# Designing an antibody Fv against a plasmid stabilization protein

The target is a bacterial plasmid stabilization system protein. The site considered here spans the end of a helix, the loop that follows it and neighbouring strands.

Target sequence: MNYTIKLTKRAEKFIDEAGAKVKKQIDDSFIDMLKFYDGTLDHVPDIRLVYGKYEGKILRLRTGKFRILFKIEKNKFVIIVIDIDSRKDVYKKR

Starting Fv: VH: QVQLVESGAEVKKPGSSVKVSCKASGGSSSDRAVSWVRQAPGRGLEWMGRFFPITGRTNYAQNFPGRVTITADKSTSTVYMELRSLTSDDTAVYYCARPESGYFGFVWGQGTMVTVSS VL: AIRMTQSPSTLSASVGDRVTITCRASQTVNIFLAWYQQKPGKAPKLLIYDASDLRSGVPSRFSGSGSGTEFTLTISSLQPDDFATYYCQQLYYSDLLTFGQGTRLEIK

Co-folded model of the target and the binder:
């Protein structure tokens, strides 16, 4: 794959403190994200624009119990924040 | 930057088949999906199908039932599209296209003109 | 199956004009929409991806906007090189990629 993943210190800390099961779930989510942008994913990911006036777009992937905040710089995914999305129905609120 | 190079123009008779090739050059990964898109003269773009090199899976557009086969040769990094049972309605330019690194959109081959006439 | 509908089908304009082309999806495609420019005898060329992001080398007079089901391509001051046909494409439903029917931009 031509895309690479870069972690901020904040995202790296979240992963480092996570147990093996959570680390695997996050790795699987990164693989799905890479596959989507390479046109090889066989399902539709829950990626949304986090609207704002930031230079460059900030995107959010919801996967399992996680929210992953990221941006794309050329062929690099910069993972900004990973946190737990404990409210499964928050997606439907305006 | 990757370049997609297609095989040359072809003139075919109705009822025959055509096989167009698409070869990637210039650093593109061979594991990327490849789509085939055609364009009849003066008409719009019509997606025909897609090949996934890693899994060997294909998806075909419904308006070509049983007439399109997309295959690949990994040793030459070449993808092929075969269209069978040609009619004059199949006269078109045939493009290969694939996702471009860094941009969520297609990079395109130069196109292959296929003319179907008696 | 998702349908992509462009309007207008043909647009006549003069150099210097501001032009807007719309693309409507029959169901949400989120932000995963691309715009292509095609000149006669040439392959399509990517202008805009992710609804609003310019591909490197595309002039800043081109802009895109929208999300969900409604998208626009705007050329702020039309140049002679911009007379072409324009296509939108959704990339959200990756197992059935679809194009709009095209908008032919002609010189008035």
């Amino acid at each position: 794959m031509n895309y690479t993943i870069k972690l901020t210190k904040r995202a790296e800390k979240f992963i480092d403190e996570a147990g093996a099961k959570v680390k695997k779930q996050i790795d699987d989510s990164f693989i799905d994200m890479l596959k989507f942008y390479d046109g090889t994913l066989d399902h539709v990911p829950d990626i949304r624009l986090v609207y704002g006036k930031y230079e460059g777009k900030i995107l959010r992937l919801r996967t399992g119990k996680f929210r992953i905040l990221f941006k794309i710089e050329k062929n690099k995914f910069v993972i900004i924040v990973i946190d737990i999305d404990s409210r499964k129905d928050v997606y439907k609120k305006r | 930057q990757v370049q997609l190079v297609e095989s040359g123009a072809e003139v075919k008779k109705p009822g025959s088949s055509v096989k167009v090739s698409c070869k990637a050059s210039g650093g593109s990964s061979s594991d990327r999906a490849v789509s085939w898109v055609r364009q009849a003269p003066g008409r719009g773009l019509e997606w025909m199908g897609r090949f996934f090199p890693i899994t060997g899976r294909t998806n075909y557009a419904q308006n070509f039932p049983g007439r399109v086969t997309i295959t690949a040769d990994k040793s030459t990094s070449t993808v092929y599209m075969e269209l069978r049972s040609l009619t004059s309605d199949d006269t078109a330019v045939y493009y290969c296209a694939r996702p471009e690194s860094g941009y969520f959109g297609f990079v395109w081959g130069q196109g292959t003109m296929v003319t179907v006439s008696s | 199956a998702i349908r992509m509908t462009q309007s207008p089908s043909t647009l006549s304009a003069s150099v210097g004009d501001r032009v807007t082309i719309t693309c409507r999806a029959s169901q949400t495609v989120n932000i995963f929409l691309a715009w292509y420019q095609q000149k006669p005898g040439k392959a399509p060329k990517l202008l805009i991806y992710d609804a609003s992001d310019l591909r490197s080398g595309v002039p800043s007079r081109f802009s895109g906007s929208g999300s969900g089901t409604e998208f626009t391509l705007t050329i702020s001051s039309l140049q002679p090189d911009d007379f072409a046909t324009y296509y939108c494409q959704q990339l959200y439903y990756s197992d059935l990629l679809t194009f709009g029917q095209g908008t032919r931009l002609e010189i008035k």

Numbering runs sequentially along each chain, and binder residues are marked heavy or light. All structures and outcomes are computed predictions of the interface, and none is measured. Each round mutates the parent sequence, meaning the best design so far. The first parent is the starting Fv, which cannot be placed reliably on the target.

## Round 1: heavy R32I and R50F

The variant with heavy R32I and R50F has lower predicted affinity than the parent sequence. Hydrophobic residues replace positive charges in CDR-H1 and CDR-H2, but neither design docks convincingly, so contacts cannot explain the drop.

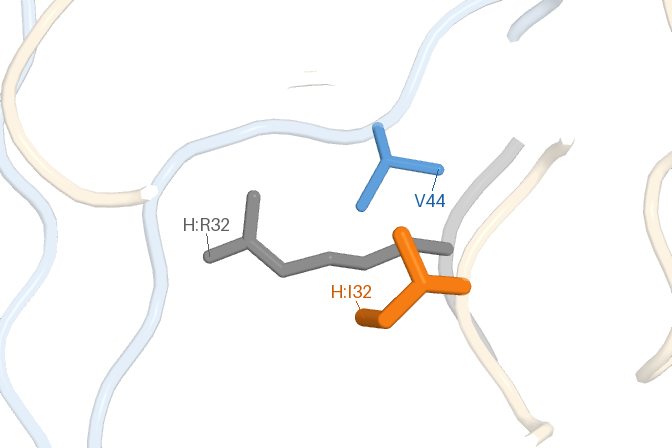
Heavy R32I near target V44, with the old binder laid onto the new pose; close-ups show the old side chain gray, the new one orange and target residues blue. In every panel, a dashed line is a polar contact in that particular model; only those that persist from model to model count as bonds in the text.

## Round 2: heavy A33I

If heavy A33I goes ahead, the parent sequence is predicted to remain the better binder. The mutation adds branched bulk to CDR-H1, and the pose stays uncertain.

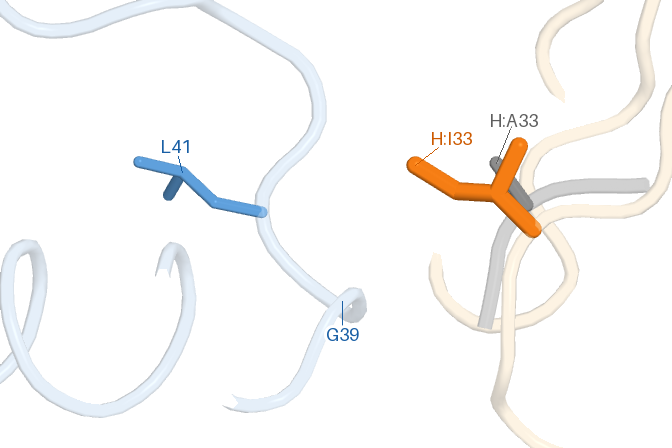
Heavy A33I near target G39 and L41, with the old binder laid onto the new pose.

## Round 3: heavy A33V and light F32S

Once heavy A33V and light F32S are introduced, modelled binding weakens. CDR-H1 gains a smaller branched residue and CDR-L1 loses a ring, with no dependable contacts to interpret.

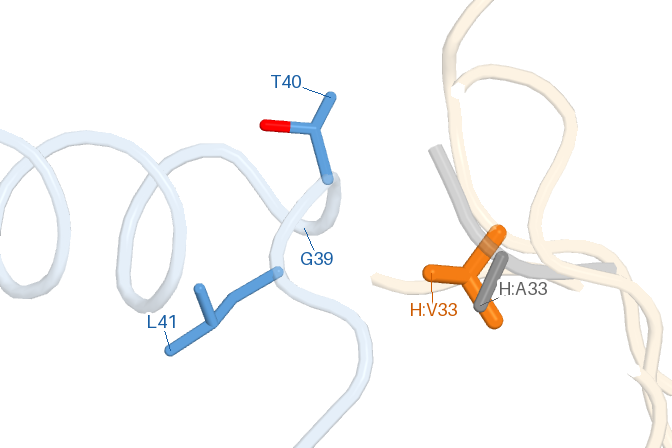
Heavy A33V near target G39, T40 and L41, with the old binder laid onto the new pose.

## Round 4: heavy F104Y and light S52D

Swap in heavy F104Y and light S52D and the Fv is expected to bind more weakly. A hydroxyl in CDR-H3 and an acid in CDR-L2 leave the docking unresolved.

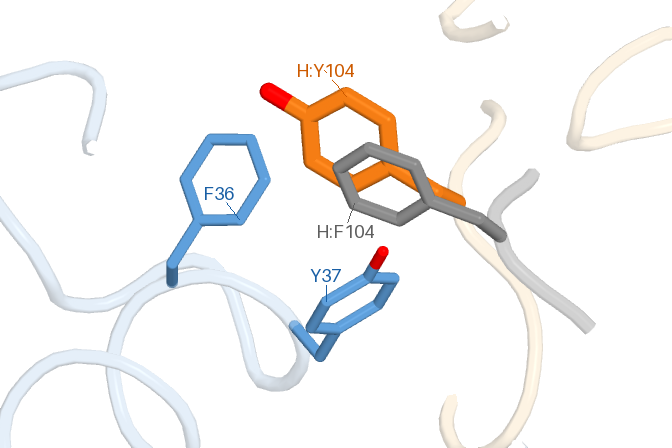
Heavy F104Y beside target F36 and Y37.

## Round 5: light D53L and Y92R

With light D53L and Y92R, computed affinity decreases. Removing an acid from CDR-L2 and adding a base to CDR-L3 makes the chain more positive, but no trustworthy pose links this to the result.

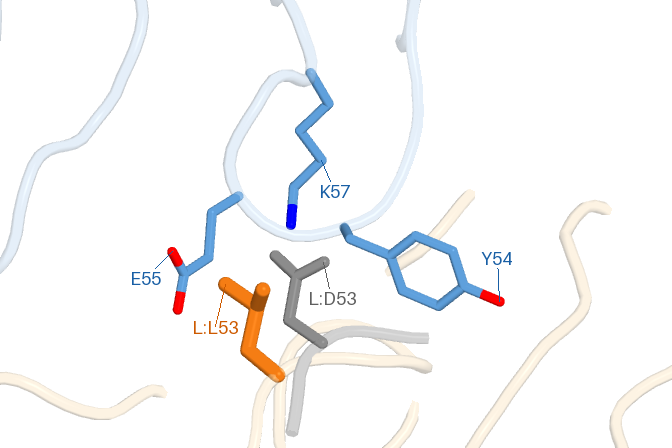
Light D53L near target Y54, E55 and K57.

## Round 6: heavy R32Y and light Y92G

If heavy R32Y and light Y92G are made, the parent sequence keeps the predicted advantage. CDR-H1 trades a charge for a ring and CDR-L3 loses a side chain. Placement remains doubtful.

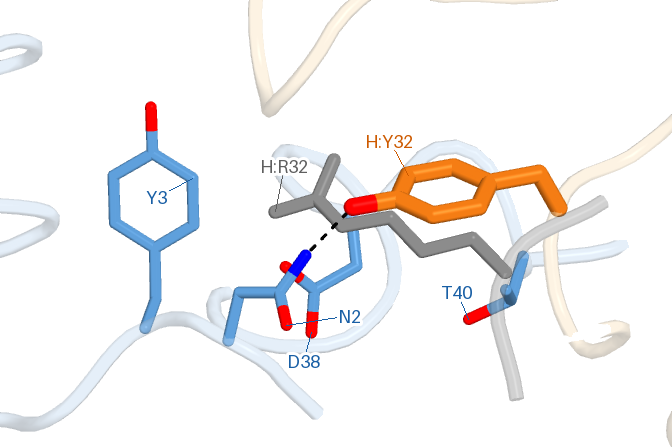
Heavy R32Y near target N2, Y3, D38 and T40.

## Round 7: heavy Y103S and light F32L

Once heavy Y103S and light F32L are in place, the Fv becomes a weaker binder in the model. CDR-H3 and CDR-L1 each lose an aromatic ring, though what those rings touch is unclear.

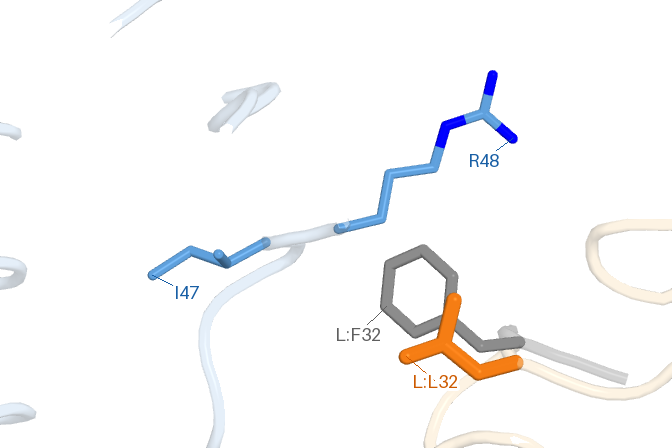
Light F32L near target I47 and R48, with the old binder laid onto the new pose.

## Round 8: light I31F and D50N

Swap in light I31F and D50N and predicted binding ends up weaker. CDR-L1 gains a ring while CDR-L2 loses a negative charge, and their effects cannot be separated.

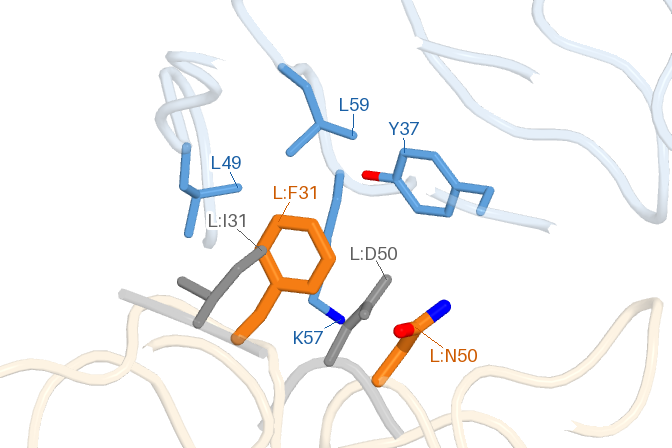
Light I31F and D50N near target Y37, L49, K57 and L59.

## Round 9: heavy F104L and light D53G

The variant carrying heavy F104L and light D53G shows reduced computed affinity. It gives up a CDR-H3 ring and a CDR-L2 acid, again without a settled pose to show why that matters.

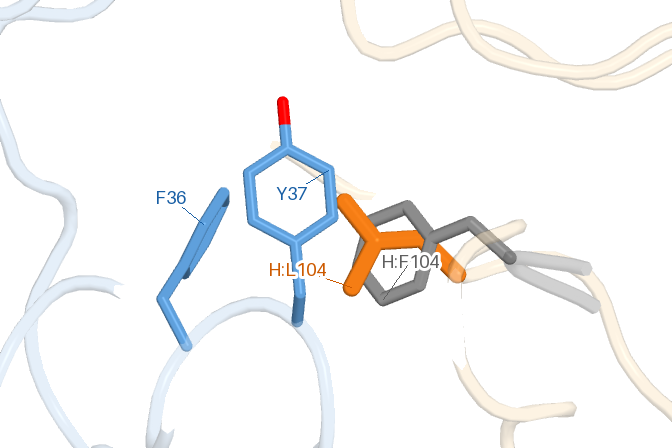
Heavy F104L beside target F36 and Y37.

## Round 10: light S52R and S94L

If light S52R and S94L go ahead, the variant is predicted to roughly match the parent sequence. Larger side chains in CDR-L2 and CDR-L3 do not resolve the docking. The starting Fv remains the parent, with no mutation yet retained.

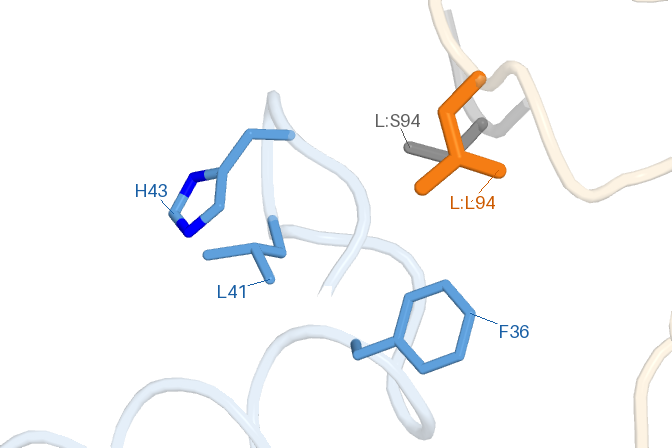
Light S94L near target F36, L41 and H43.

## Round 11: heavy P99R and light I31F

Once heavy P99R and light I31F are introduced, the Fv becomes a tighter predicted binder, and both mutations are carried forward. A credible pose now appears. Heavy R99, in CDR-H3, hydrogen bonds to the backbone of target F36 and Y37 at the helix end. Light F31 lies against target L49, K57 and L59, a largely hydrophobic surface that plausibly suits a broad ring.

Neither mutation can take the credit alone. Light I31F also appears in round 8, so its value seems to depend on what accompanies it.

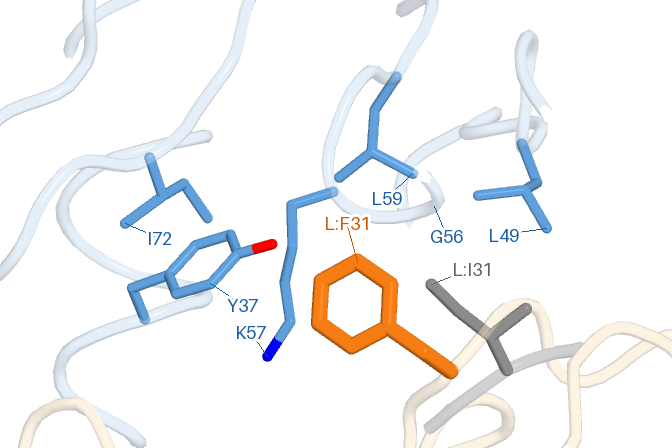
Light I31F among target Y37, L49, K57, L59 and I72.

## Round 12: heavy T55R and light F32M

Swap in heavy T55R and light F32M and the Fv ends up a far weaker binder in the model, so both are dropped. In the parent sequence, heavy T55 in CDR-H2 touches and hydrogen bonds to target D42, while light F32 rests against target F36 and Y37.

The variant can no longer be placed reliably. Arginine may be too long for the threonine's position despite the nearby acid, or flexible methionine may be a poor substitute for a ring among aromatics.

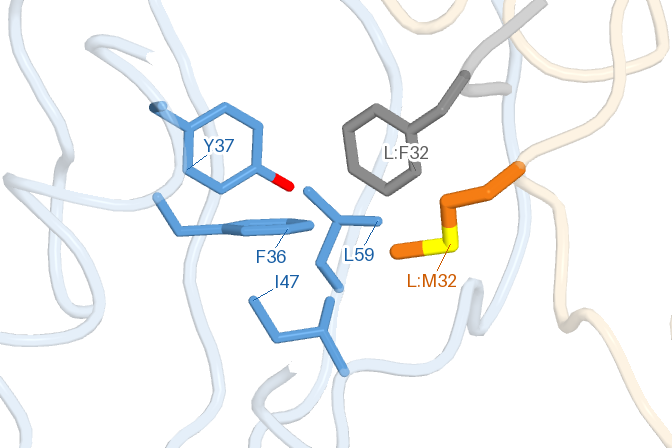
Light F32M near target F36, Y37, I47 and L59.

## Round 13: heavy R99A

With heavy R99A, predicted affinity about matches that of the parent sequence, which keeps R99. Alanine gives up the hydrogen bonds to the target F36 and Y37 backbone and makes no consistent contact. Heavy A33, F52 and T55 also lose interactions with target G39, L41 and D42, respectively.

The light chain appears to compensate: its F31 reaches target R48, its D50 forms a salt bridge with target K57, and its D53 meets target K53. The arginine therefore looks dispensable, suggesting that the round 11 gain owes more to light F31, to removing the proline, or to both.

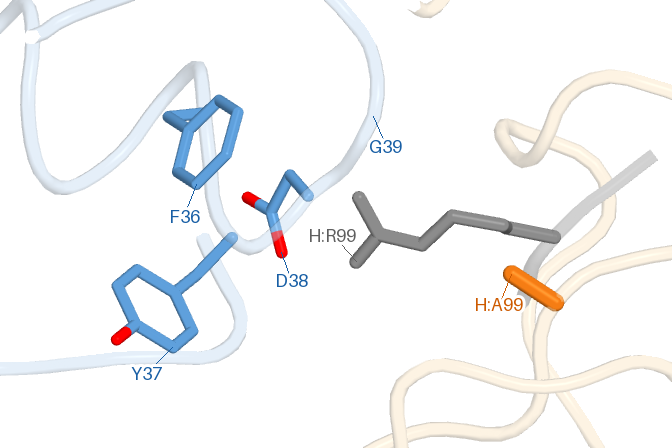
Heavy R99A beside target F36, Y37, D38 and G39.

## Round 14: heavy R57K and F104Y

If heavy R57K and F104Y go ahead, the parent sequence is predicted to be outperformed, and this variant replaces it. In CDR-H2, heavy K57 stays against target D42 but lacks the arginine's hydrogen bond to its backbone. Heavy Y104 keeps the phenylalanine's contact with target F36 and exchanges target Y37 for V44.

Elsewhere, heavy R32 meets target G39, and light F31 extends to target I47 and R48. Heavy R99 loses its bond to the target Y37 backbone, light N30 its bond to the target L49 backbone, and heavy S101 its contact with target D38. Better overall packing may outweigh these losses, but neither mutation is isolated, and heavy F104Y was also part of the weaker predicted pair in round 4.

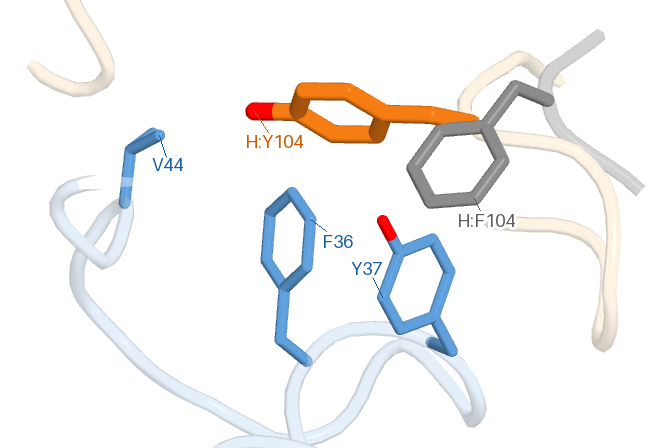
Heavy F104Y beside target F36, Y37 and V44.

## Round 15: heavy G102L

Once heavy G102L is introduced, modelled binding tightens, and the variant becomes the parent sequence. The CDR-H3 glycine uses only its backbone, hydrogen bonding to target Y3 and to the backbone of target Y37. Leucine keeps the Y37 bond and replaces the other with side-chain packing against target Y3 and F77. Light L54 also gains contact with target Y54.

This single mutation probably helps by covering aromatic surface that glycine cannot reach.

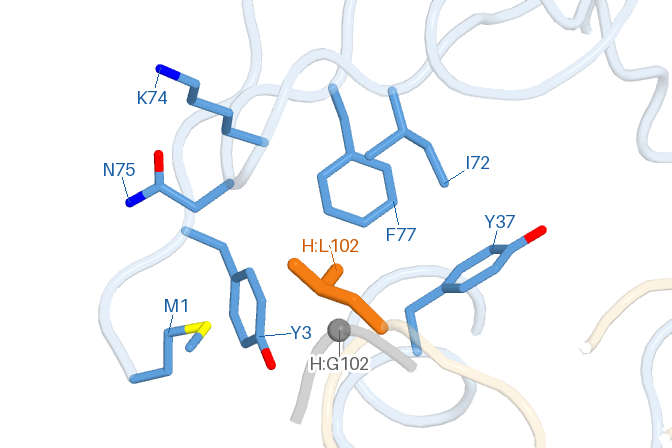
Heavy G102L among target Y3, Y37, I72 and F77.

## Round 16: heavy A33S and light F31I

Swap in heavy A33S and light F31I and the Fv is expected to bind far more weakly, so neither is kept. Heavy S33 preserves the alanine's backbone hydrogen bond with target G39. Light F31 spans target I47, R48, L49 and L59, whereas isoleucine reaches only L49. Heavy R32 also loses its salt bridge to target D38, and heavy L102 parts from target F77.

The shrunken contact at light 31 is the likelier cause, although the serine may contribute.

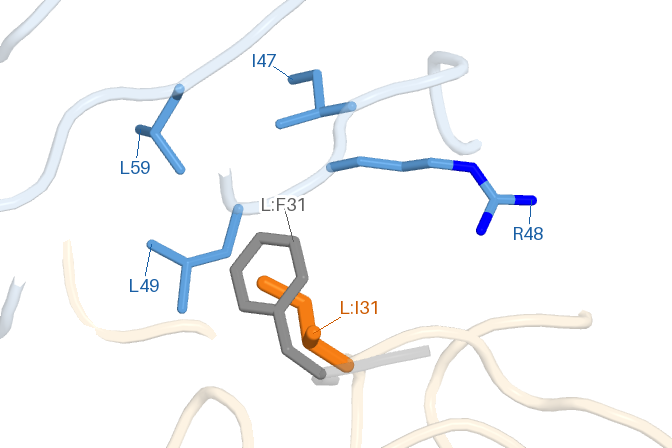
Light F31I against target I47, R48, L49 and L59.

## Round 17: light Y49K

The light Y49K variant has sharply lower predicted affinity and is set aside. The framework tyrosine only grazes target K57, but lysine puts a positive charge close to that positive side chain, so repulsion is a likely cause.

The effects reach the heavy chain, where R32 loses contact with target G39, R99 its bond to the target F36 backbone, and S101 its bond to target Y3. New contacts from heavy L102 to target Y37 and light Y92 to target R48 do not make up the difference.

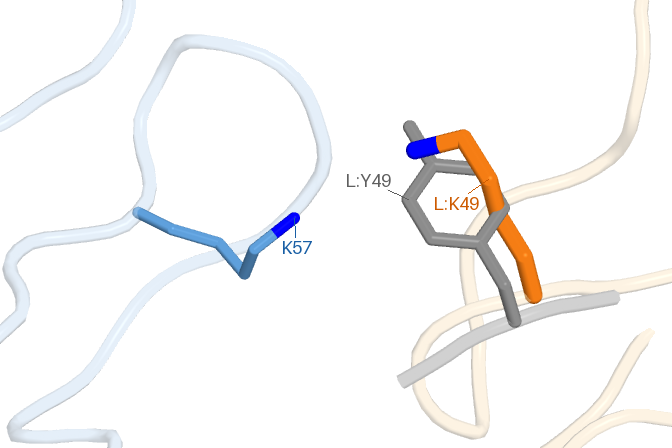
Light Y49K beside target K57.

## The resulting design

The best design comes from round 15 and carries heavy R57K, P99R, G102L and F104Y with light I31F. It is predicted to bind far better than the starting Fv, although confidence in its interface is only moderate.

Final Fv: VH: QVQLVESGAEVKKPGSSVKVSCKASGGSSSDRAVSWVRQAPGRGLEWMGRFFPITGKTNYAQNFPGRVTITADKSTSTVYMELRSLTSDDTAVYYCARRESLYYGFVWGQGTMVTVSS VL: AIRMTQSPSTLSASVGDRVTITCRASQTVNFFLAWYQQKPGKAPKLLIYDASDLRSGVPSRFSGSGSGTEFTLTISSLQPDDFATYYCQQLYYSDLLTFGQGTRLEIK

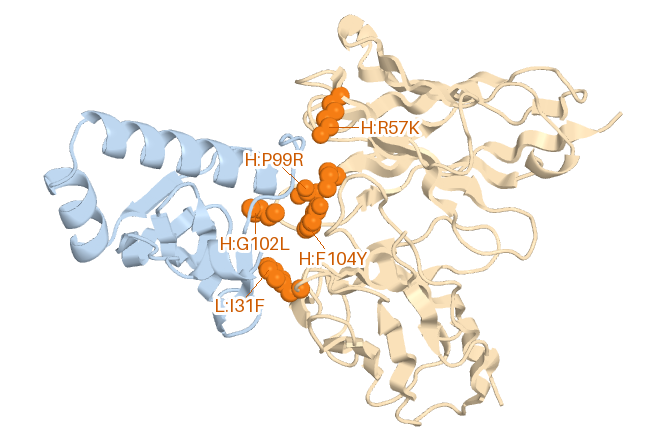
The final complex, with the target pale blue, the binder pale orange and side chains that differ from the start as orange spheres.

## What the target wants from a binder

The predictions favor hydrophobic coverage of several patches. Leucine at heavy 102, against target Y3 and F77, is the best-isolated gain. An aromatic ring at light 31 spans target I47, R48, L49 and L59, while rings at light 32 and heavy 104 meet target F36.

Polar contacts surround that packing. Heavy 33 and 102 bond backbone to backbone with target G39 and Y37, heavy R32 pairs with target D38, and the small hydroxyl side chain of heavy T55 engages target D42. Acids at light 50 and 53 form salt bridges with target K57. These roles rest mainly on the modelled pose, since none is tested cleanly. Heavy 99 accepts either arginine or alanine.

The clearest thing to avoid is a positive charge at light 49, beside target K57. On evidence from paired mutations, the predictions also argue against shrinking light F31, adding branched bulk at heavy 33 (also unfavorable alone in the starting Fv), or replacing heavy T55 and light F32 together with long, flexible side chains.